The target is a response regulator receiver protein from Rhizorhabdus wittichii.

Target sequence: MTADLTPSARILIVEDNVAVARSLEILLTYLGHRCAATASAEEAERLDHQLFDLALVDILLPGASGLALADRIAARRPGIGIILMTGSPAHLHHPVAGFRRVLLKPFRPRELEEAIAHALRQRRRVEERRLAPLR

Starting nanobody, numbered sequentially: QVQLVESGGGLVQAGGSLRLSCAASGRTSDIFLVGWFRQAPGKEREFVAVVLWIGGIADYAHSVKGRFTISRDNAKNTVYLQMNSLKPEDTAVYYCAVFDGVGFDPSSAYWGQGTQVTVSS

Structure prediction before any mutation:
Amino acid sequence: MTADLTPSARILIVEDNVAVARSLEILLTYLGHRCAATASAEEAERLDHQLFDLALVDILLPGASGLALADRIAARRPGIGIILMTGSPAHLHHPVAGFRRVLLKPFRPRELEEAIAHALRQRRRVEERRLAPLR
Amino acid sequence: QVQLVESGGGLVQAGGSLRLSCAASGRTSDIFLVGWFRQAPGKEREFVAVVLWIGGIADYAHSVKGRFTISRDNAKNTVYLQMNSLKPEDTAVYYCAVFDGVGFDPSSAYWGQGTQVTVSS
Repeated sequence: MTADLTPSARILIVEDNVAVARSLEILLTYLGHRCAATASAEEAERLDHQLFDLALVDILLPGASGLALADRIAARRPGIGIILMTGSPAHLHHPVAGFRRVLLKPFRPRELEEAIAHALRQRRRVEERRLAPLR
Repeated sequence: QVQLVESGGGLVQAGGSLRLSCAASGRTSDIFLVGWFRQAPGKEREFVAVVLWIGGIADYAHSVKGRFTISRDNAKNTVYLQMNSLKPEDTAVYYCAVFDGVGFDPSSAYWGQGTQVTVSS
């Protein structure tokens, strides 16, 4: 694993399957990240999204769309990295998810590492534009 | 691609101890997590303990915390479950499972055949 090369992040996990959430928390902790797991869109929306650098969001949540949740999170916290997860191959080709990274469960640890690294690079670019004076 | 051989089950009195072993062979380079699960008669299979293959971070079900310890022997490609202070409620078939990816899915795991643990009162 190449965890030593990825900066630490604060990561929100939105995943209703306890075993999946547990495996994610173990891996992310090993990679040096801090995380908070929530089991529903409702629970995730009650959190202060300013506390997080990334959100890992399952597309299929009980009674809710993870795609719609991801849009609402991004609206509240512009620049947050969004990584989508799914157990269904059909979601890999879904047009609404097309610009966001979608991971098909079960995915390899390296796939998550790469997705996180990519998301953190994009977040830095957004912050650099906000902080840079216009002309 | 991974073969698992479980051993160490048996009959023990309440308060006793057993140590389960799960020896992995074959394509072990892709292993991400190794866990123990158990299934009592008439119940669904439930999580017991898991350890990260590289790095050794472990986690446990609440019902076994403080009594059970999962560990790994790197040289033998073997994972152990030390079970102390056993209770009749721990009676079950114990299964070793190997996962090569995040997002635990029983259909994508490699499972052992199971070993019976019986705790008499």

The structures here are computed, so every effect on binding is a prediction rather than a measurement.

The variant with p.Asp100Glu and p.Gly101Asn in CDR3 is strongly favored by the calculation and becomes the parent. The longer Glu100 forms a salt bridge with target Arg108, which aspartate only grazed. Asn101 lies against target Pro106 and Phe107, where glycine made little contact, and hydrogen-bonds to Arg108. Either mutation could supply the gain.

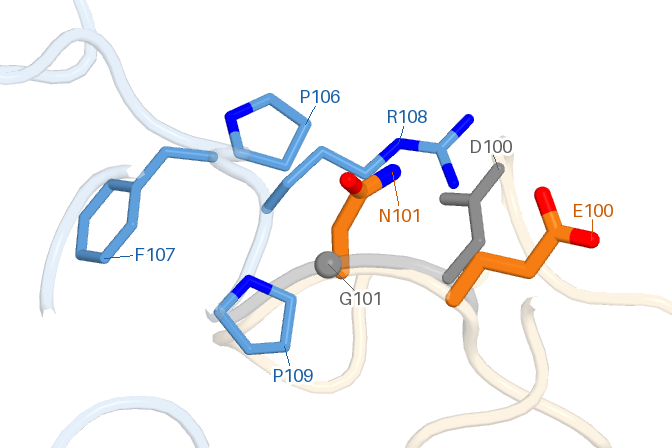
The p.Asp100Glu and p.Gly101Asn sites with target Pro106, Phe107, Arg108 and Pro109, showing old side chains in gray, new ones in orange and target residues in blue. In every panel, a dashed line is a polar contact in that particular model; a bond that most other predictions lack is treated as absent in the text.

Combining p.Phe32Leu in CDR1 with p.Asp105Tyr in CDR3 is computed to be highly unfavorable. In the parent, Phe32 covers target Leu27 and Pro109, while Asp105 skims target Pro106. The variant cannot be placed reliably, so no contacts explain the loss.

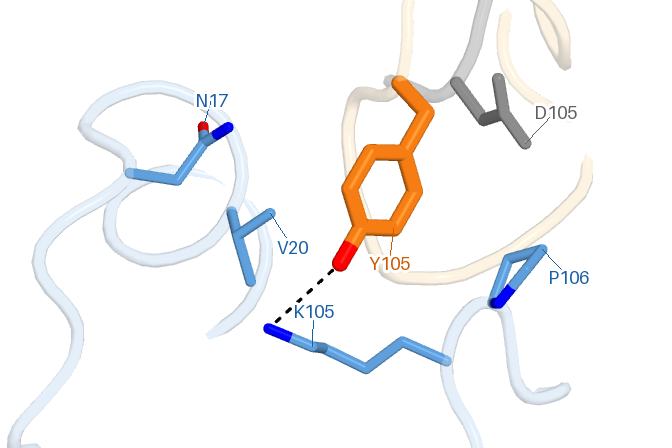
The p.Asp105Tyr site with target Asn17, Val20, Lys105 and Pro106.

Pairing p.Phe32Leu with p.Leu52Met in CDR2 is far inferior by the score. The parent's Leu52 rests on Ile26 and Tyr30 of the target helix. Both replacements remain hydrophobic, yet the binding mode is again uncertain. Suspicion falls on the shared loss of the Phe32 ring, without proof.

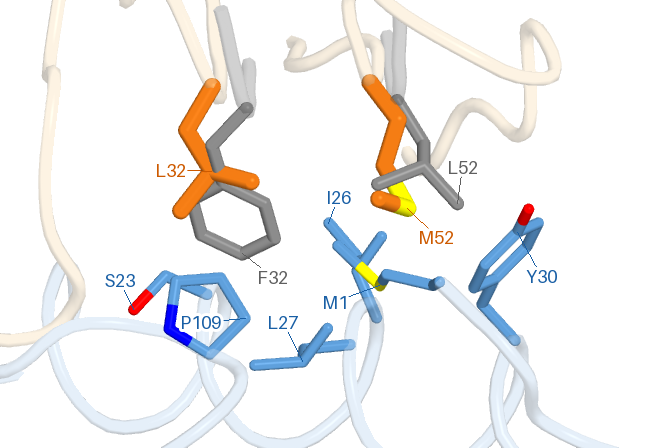
The p.Leu52Met and p.Phe32Leu sites with target Ser23, Ile26, Leu27, Tyr30 and Pro109.

On its own, p.Val102Leu in CDR3 is strongly disfavored by the calculation. Valine contacts target Leu24 and Phe107 and makes a backbone-to-backbone hydrogen bond with Phe107. Leucine keeps all this and also reaches target Ser23, Leu27 and Leu112, so the contacts do not explain the penalty.

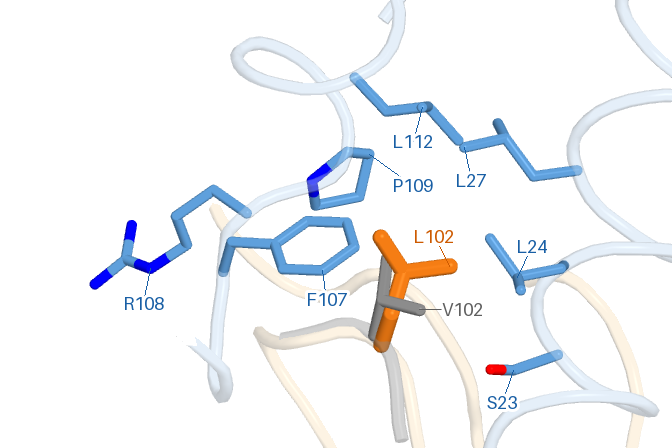
The p.Val102Leu site with target Ser23, Leu24, Leu27, Phe107 and Leu112.

The CDR3 mutation p.Phe99Ala is computed to be favorable and is carried forward. Neither side chain touches the target consistently. Elsewhere, framework Phe37 and Phe47 gain contact with target Ala19, while binder Asp30 and Asn101 lose polar bonds to target Arg108. The benefit is presumably indirect, perhaps because removing the ring lets the loop settle differently.

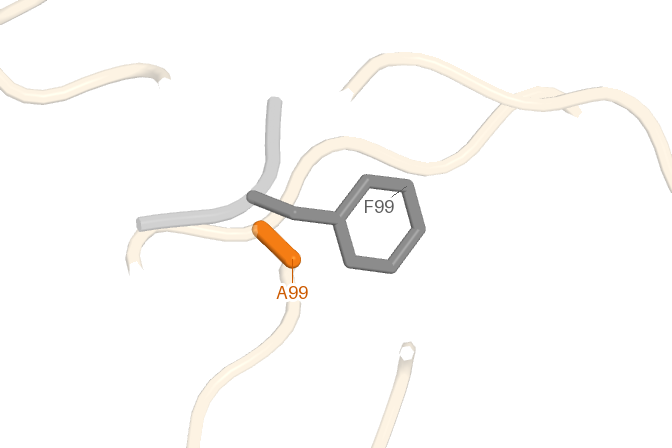
The p.Phe99Ala site, with no target residue close enough to draw.

Adding p.Pro106Gly and p.Ser108Tyr to the binder's CDR3 is superior by the score, giving a new parent. Neither new residue makes steady contact, and the serine's contact with target Pro106 disappears. However, binder Phe32, Leu33 and Phe104 now meet target Ser23, Ile26 and Asn17, respectively, as the recent framework contacts recede. Glycine's flexibility may help reseat the loop, though the two mutations cannot be separated.

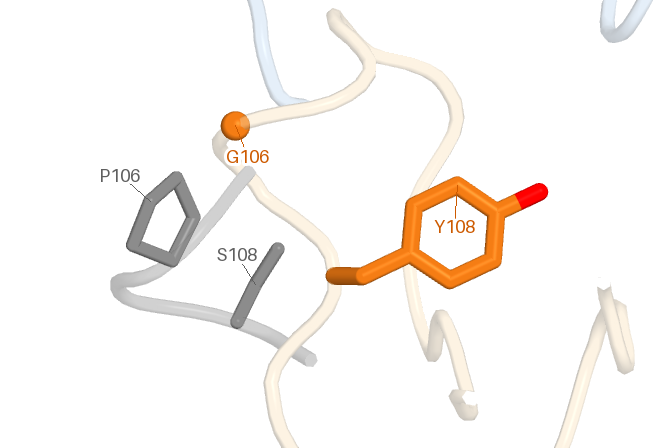
The p.Pro106Gly and p.Ser108Tyr sites, with the old binder laid onto the new pose and no target residue close enough to draw.

The variant carrying p.Ile57Arg in CDR2 and p.Asn101Asp is disfavored by the calculation. Arg57 retains isoleucine's contacts with target Ile26, Thr29 and Tyr30, but brings charge to a largely nonpolar patch. In this parent, Asn101 hydrogen-bonds to the backbone of target Arg108; aspartate trades that bond for a salt bridge with the same residue. The added charge pair is not enough to improve the variant.

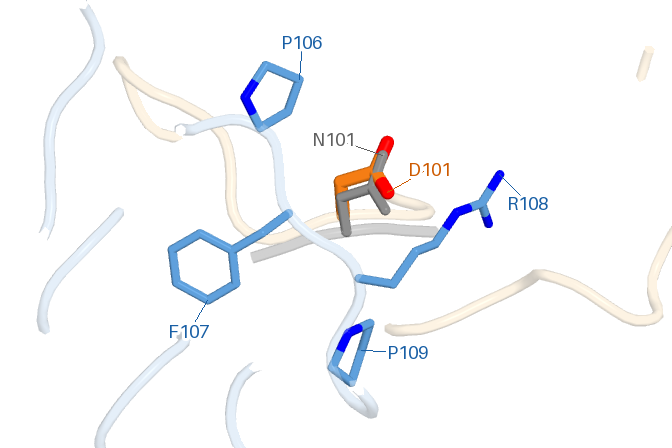
The p.Asn101Asp site with target Pro106, Phe107, Arg108 and Pro109.

Together, p.Val50Ile in CDR2 and p.Asn101Ala are much inferior by the score. Ile50 keeps valine's contact with target Arg22 and adds Ile26. Ala101 retains only target Pro106, giving up Phe107 and the bond to Arg108. Losing the amide is the more obvious explanation, though it is not isolated.

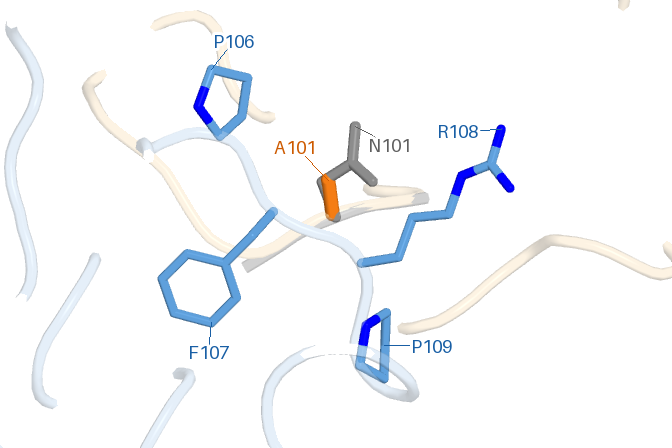
The p.Asn101Ala site with target Pro106, Phe107, Arg108 and Pro109.

A variant with p.Leu52Ser and the CDR3 mutation p.Gly103Asp is computed to be very unfavorable. Serine loses target Tyr30 and scarcely reaches Ile26, leaving a hydrophobic surface poorly covered. Asp103, like glycine, only brushes the target near Val20 and Pro106, and binder Asn101 loses its hold on Arg108. Both changes could be costly.

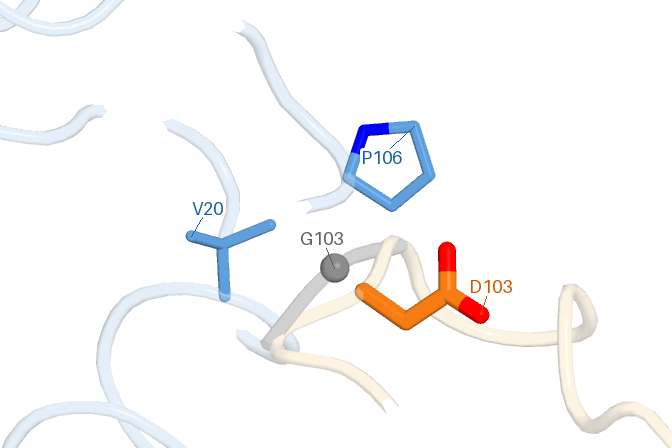
The p.Gly103Asp site with target Val20 and Pro106.

With p.Val102Phe and p.Gly103Ser, the score is essentially unchanged, and the parent stays. Phe102 preserves valine's contacts and backbone bond while extending to target Ser23, Leu27, Pro109 and Leu112. Ser103 makes only glancing contact, and binder Asn101 loses its hydrogen bond. Gains and losses may cancel, but the tolerated ring argues against size alone explaining the Leu102 result.

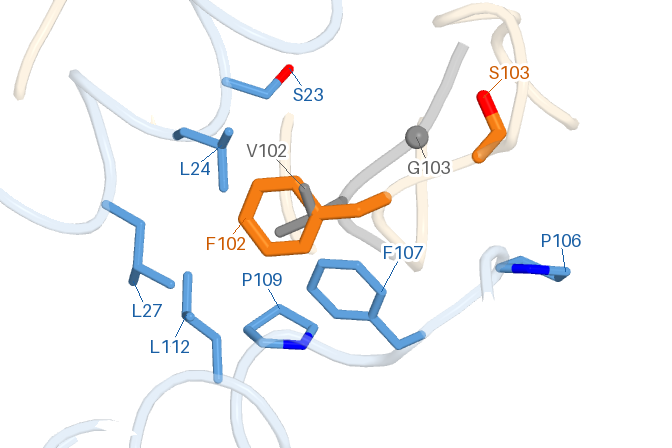
The p.Val102Phe and p.Gly103Ser sites with target Ser23, Leu24, Leu27, Pro106, Phe107, Pro109 and Leu112.

The single CDR1 mutation p.Leu33Phe is heavily disfavored by the calculation. Both side chains contact target Ser23 and Ile26, but with the ring present, binder Phe32 loses Ser23 and Asn101 loses its bond to Arg108. Framework contacts with target Val18 and Ala19 return, suggesting that the extra bulk shifts the binder.

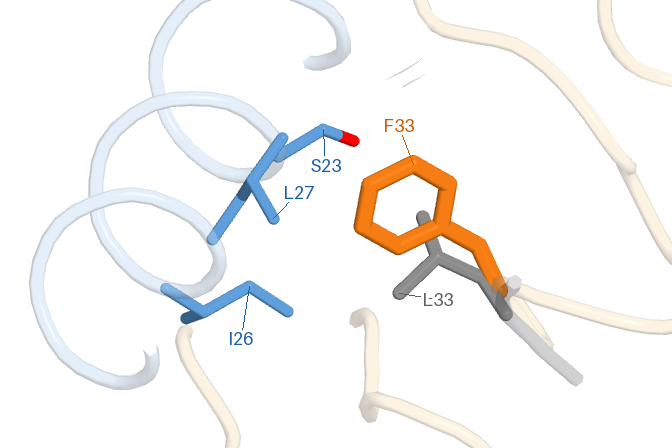
The p.Leu33Phe site with target Ser23, Ile26 and Leu27.

Combining p.Phe32Leu with p.Phe104Met in CDR3 is inferior by the score. Leu32 keeps target Pro109 but loses Ser23 and Leu27. Met104 makes only marginal contact where phenylalanine lay against target Asn17, Val20 and Lys105. Reduced coverage at either site could account for the decline.

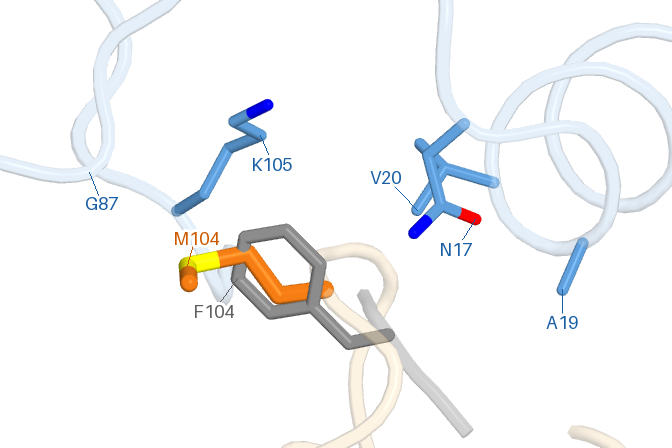
The p.Phe104Met site with target Asn17, Ala19, Val20, Gly87 and Lys105.

The pair p.Phe32Leu and p.Asn101Gly is computed to be unfavorable. Leu32 again holds only target Pro109, while glycine skims target Pro106 and Phe107 and loses the bond to Arg108. Each mutation removes contacts, so the blame cannot be divided.

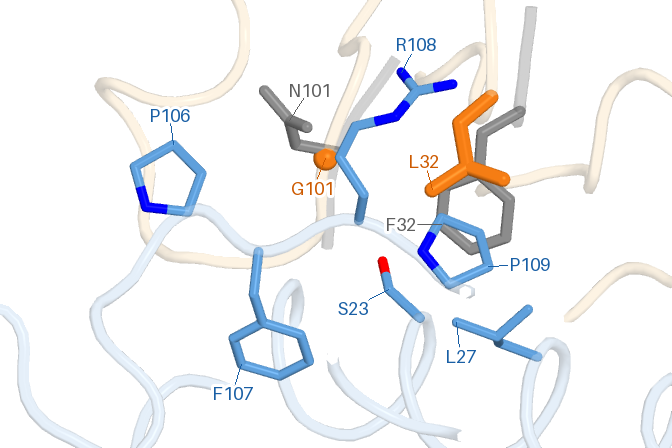
The p.Asn101Gly and p.Phe32Leu sites with target Ser23, Leu27, Pro106, Phe107, Arg108 and Pro109.

Introducing p.Leu52Asp with p.Gly103Ala is sharply disfavored by the calculation. No dependable complex emerges, so the new contacts are unknown. A carboxylate would be a poor substitute for leucine against target Ile26 and Tyr30, although the added methyl at binder position 103 may also matter.

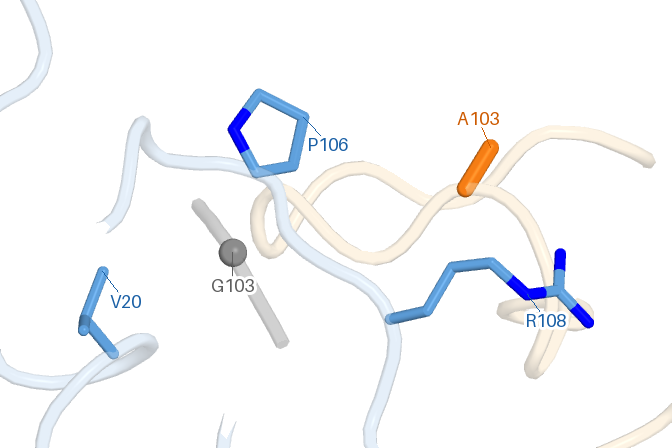
The p.Gly103Ala site with target Val20, Pro106 and Arg108, showing the variant laid onto the earlier design's pose.

Alone, p.Gly103Ile is far inferior by the score. Like glycine, isoleucine only grazes target Val20 and Ser23, while binder Phe32, Asn101 and Phe104 each lose an interaction. A bulky, branched residue here probably disturbs the loop without adding useful contact.

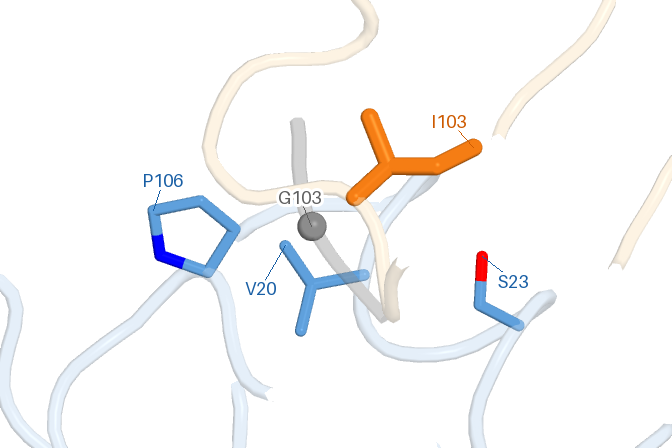
The p.Gly103Ile site with target Val20, Ser23 and Pro106.

The combination of p.Ile54Leu in CDR2 and p.Phe104Val is computed to be about neutral and is not adopted. Position 54 loses a faint contact with target Tyr30. Val104 keeps target Lys105 but releases Asn17 and Val20, and binder Asn101 loses Arg108. A new backbone hydrogen bond from binder Asp105 to target Asn17 may compensate, so the ring at 104 seems dispensable in this setting.

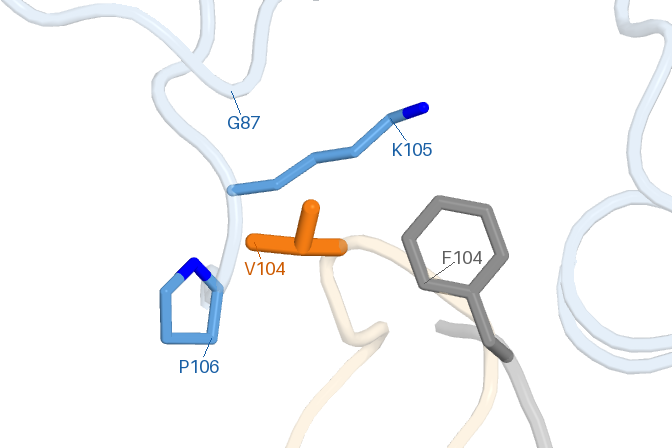
The p.Phe104Val site with target Gly87, Lys105 and Pro106, showing the old binder laid onto the new pose.

The best design carries p.Phe99Ala, p.Asp100Glu, p.Gly101Asn, p.Pro106Gly and p.Ser108Tyr. It is far superior to the start by the score, and its interface is predicted with confidence.

Final sequence: QVQLVESGGGLVQAGGSLRLSCAASGRTSDIFLVGWFRQAPGKEREFVAVVLWIGGIADYAHSVKGRFTISRDNAKNTVYLQMNSLKPEDTAVYYCAVAENVGFDGSYAYWGQGTQVTVSS

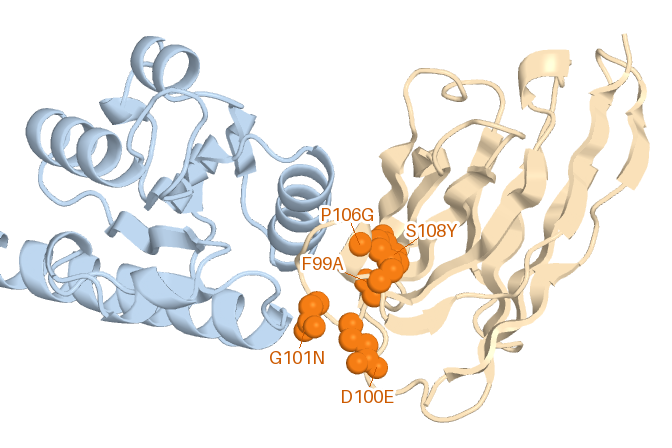
The whole final complex, with the target in pale blue, the binder in pale orange and side chains that differ from the start as orange spheres.

The predictions favor a binder that covers the target's Ser23 to Tyr30 helical face with nonpolar side chains: Phe32, Leu33, Leu52 and Ile57. Leucine is preferred to phenylalanine at 33, whereas the evidence at the other sites comes from paired mutations. Binder Asp59, never varied, supplies a salt bridge to target Arg22.

Along the target's Pro106 to Arg108 loop, the predictions favor a neutral amide at binder position 101, valine at 102 with its backbone bonded to target Phe107, and glycine at 103. Phenylalanine at 102 and serine at 103 are tolerated together, and 104 has some latitude. Glu100 arrives with a large gain, but its salt bridge is not among the final contacts. A small residue at 99 and the Gly106 and Tyr108 pair appear to help indirectly.

The calculations discourage leucine at 102, a bulky branched residue at 103, and polar or charged replacements on the hydrophobic helix face. Extra contacts alone do not ensure better predicted binding.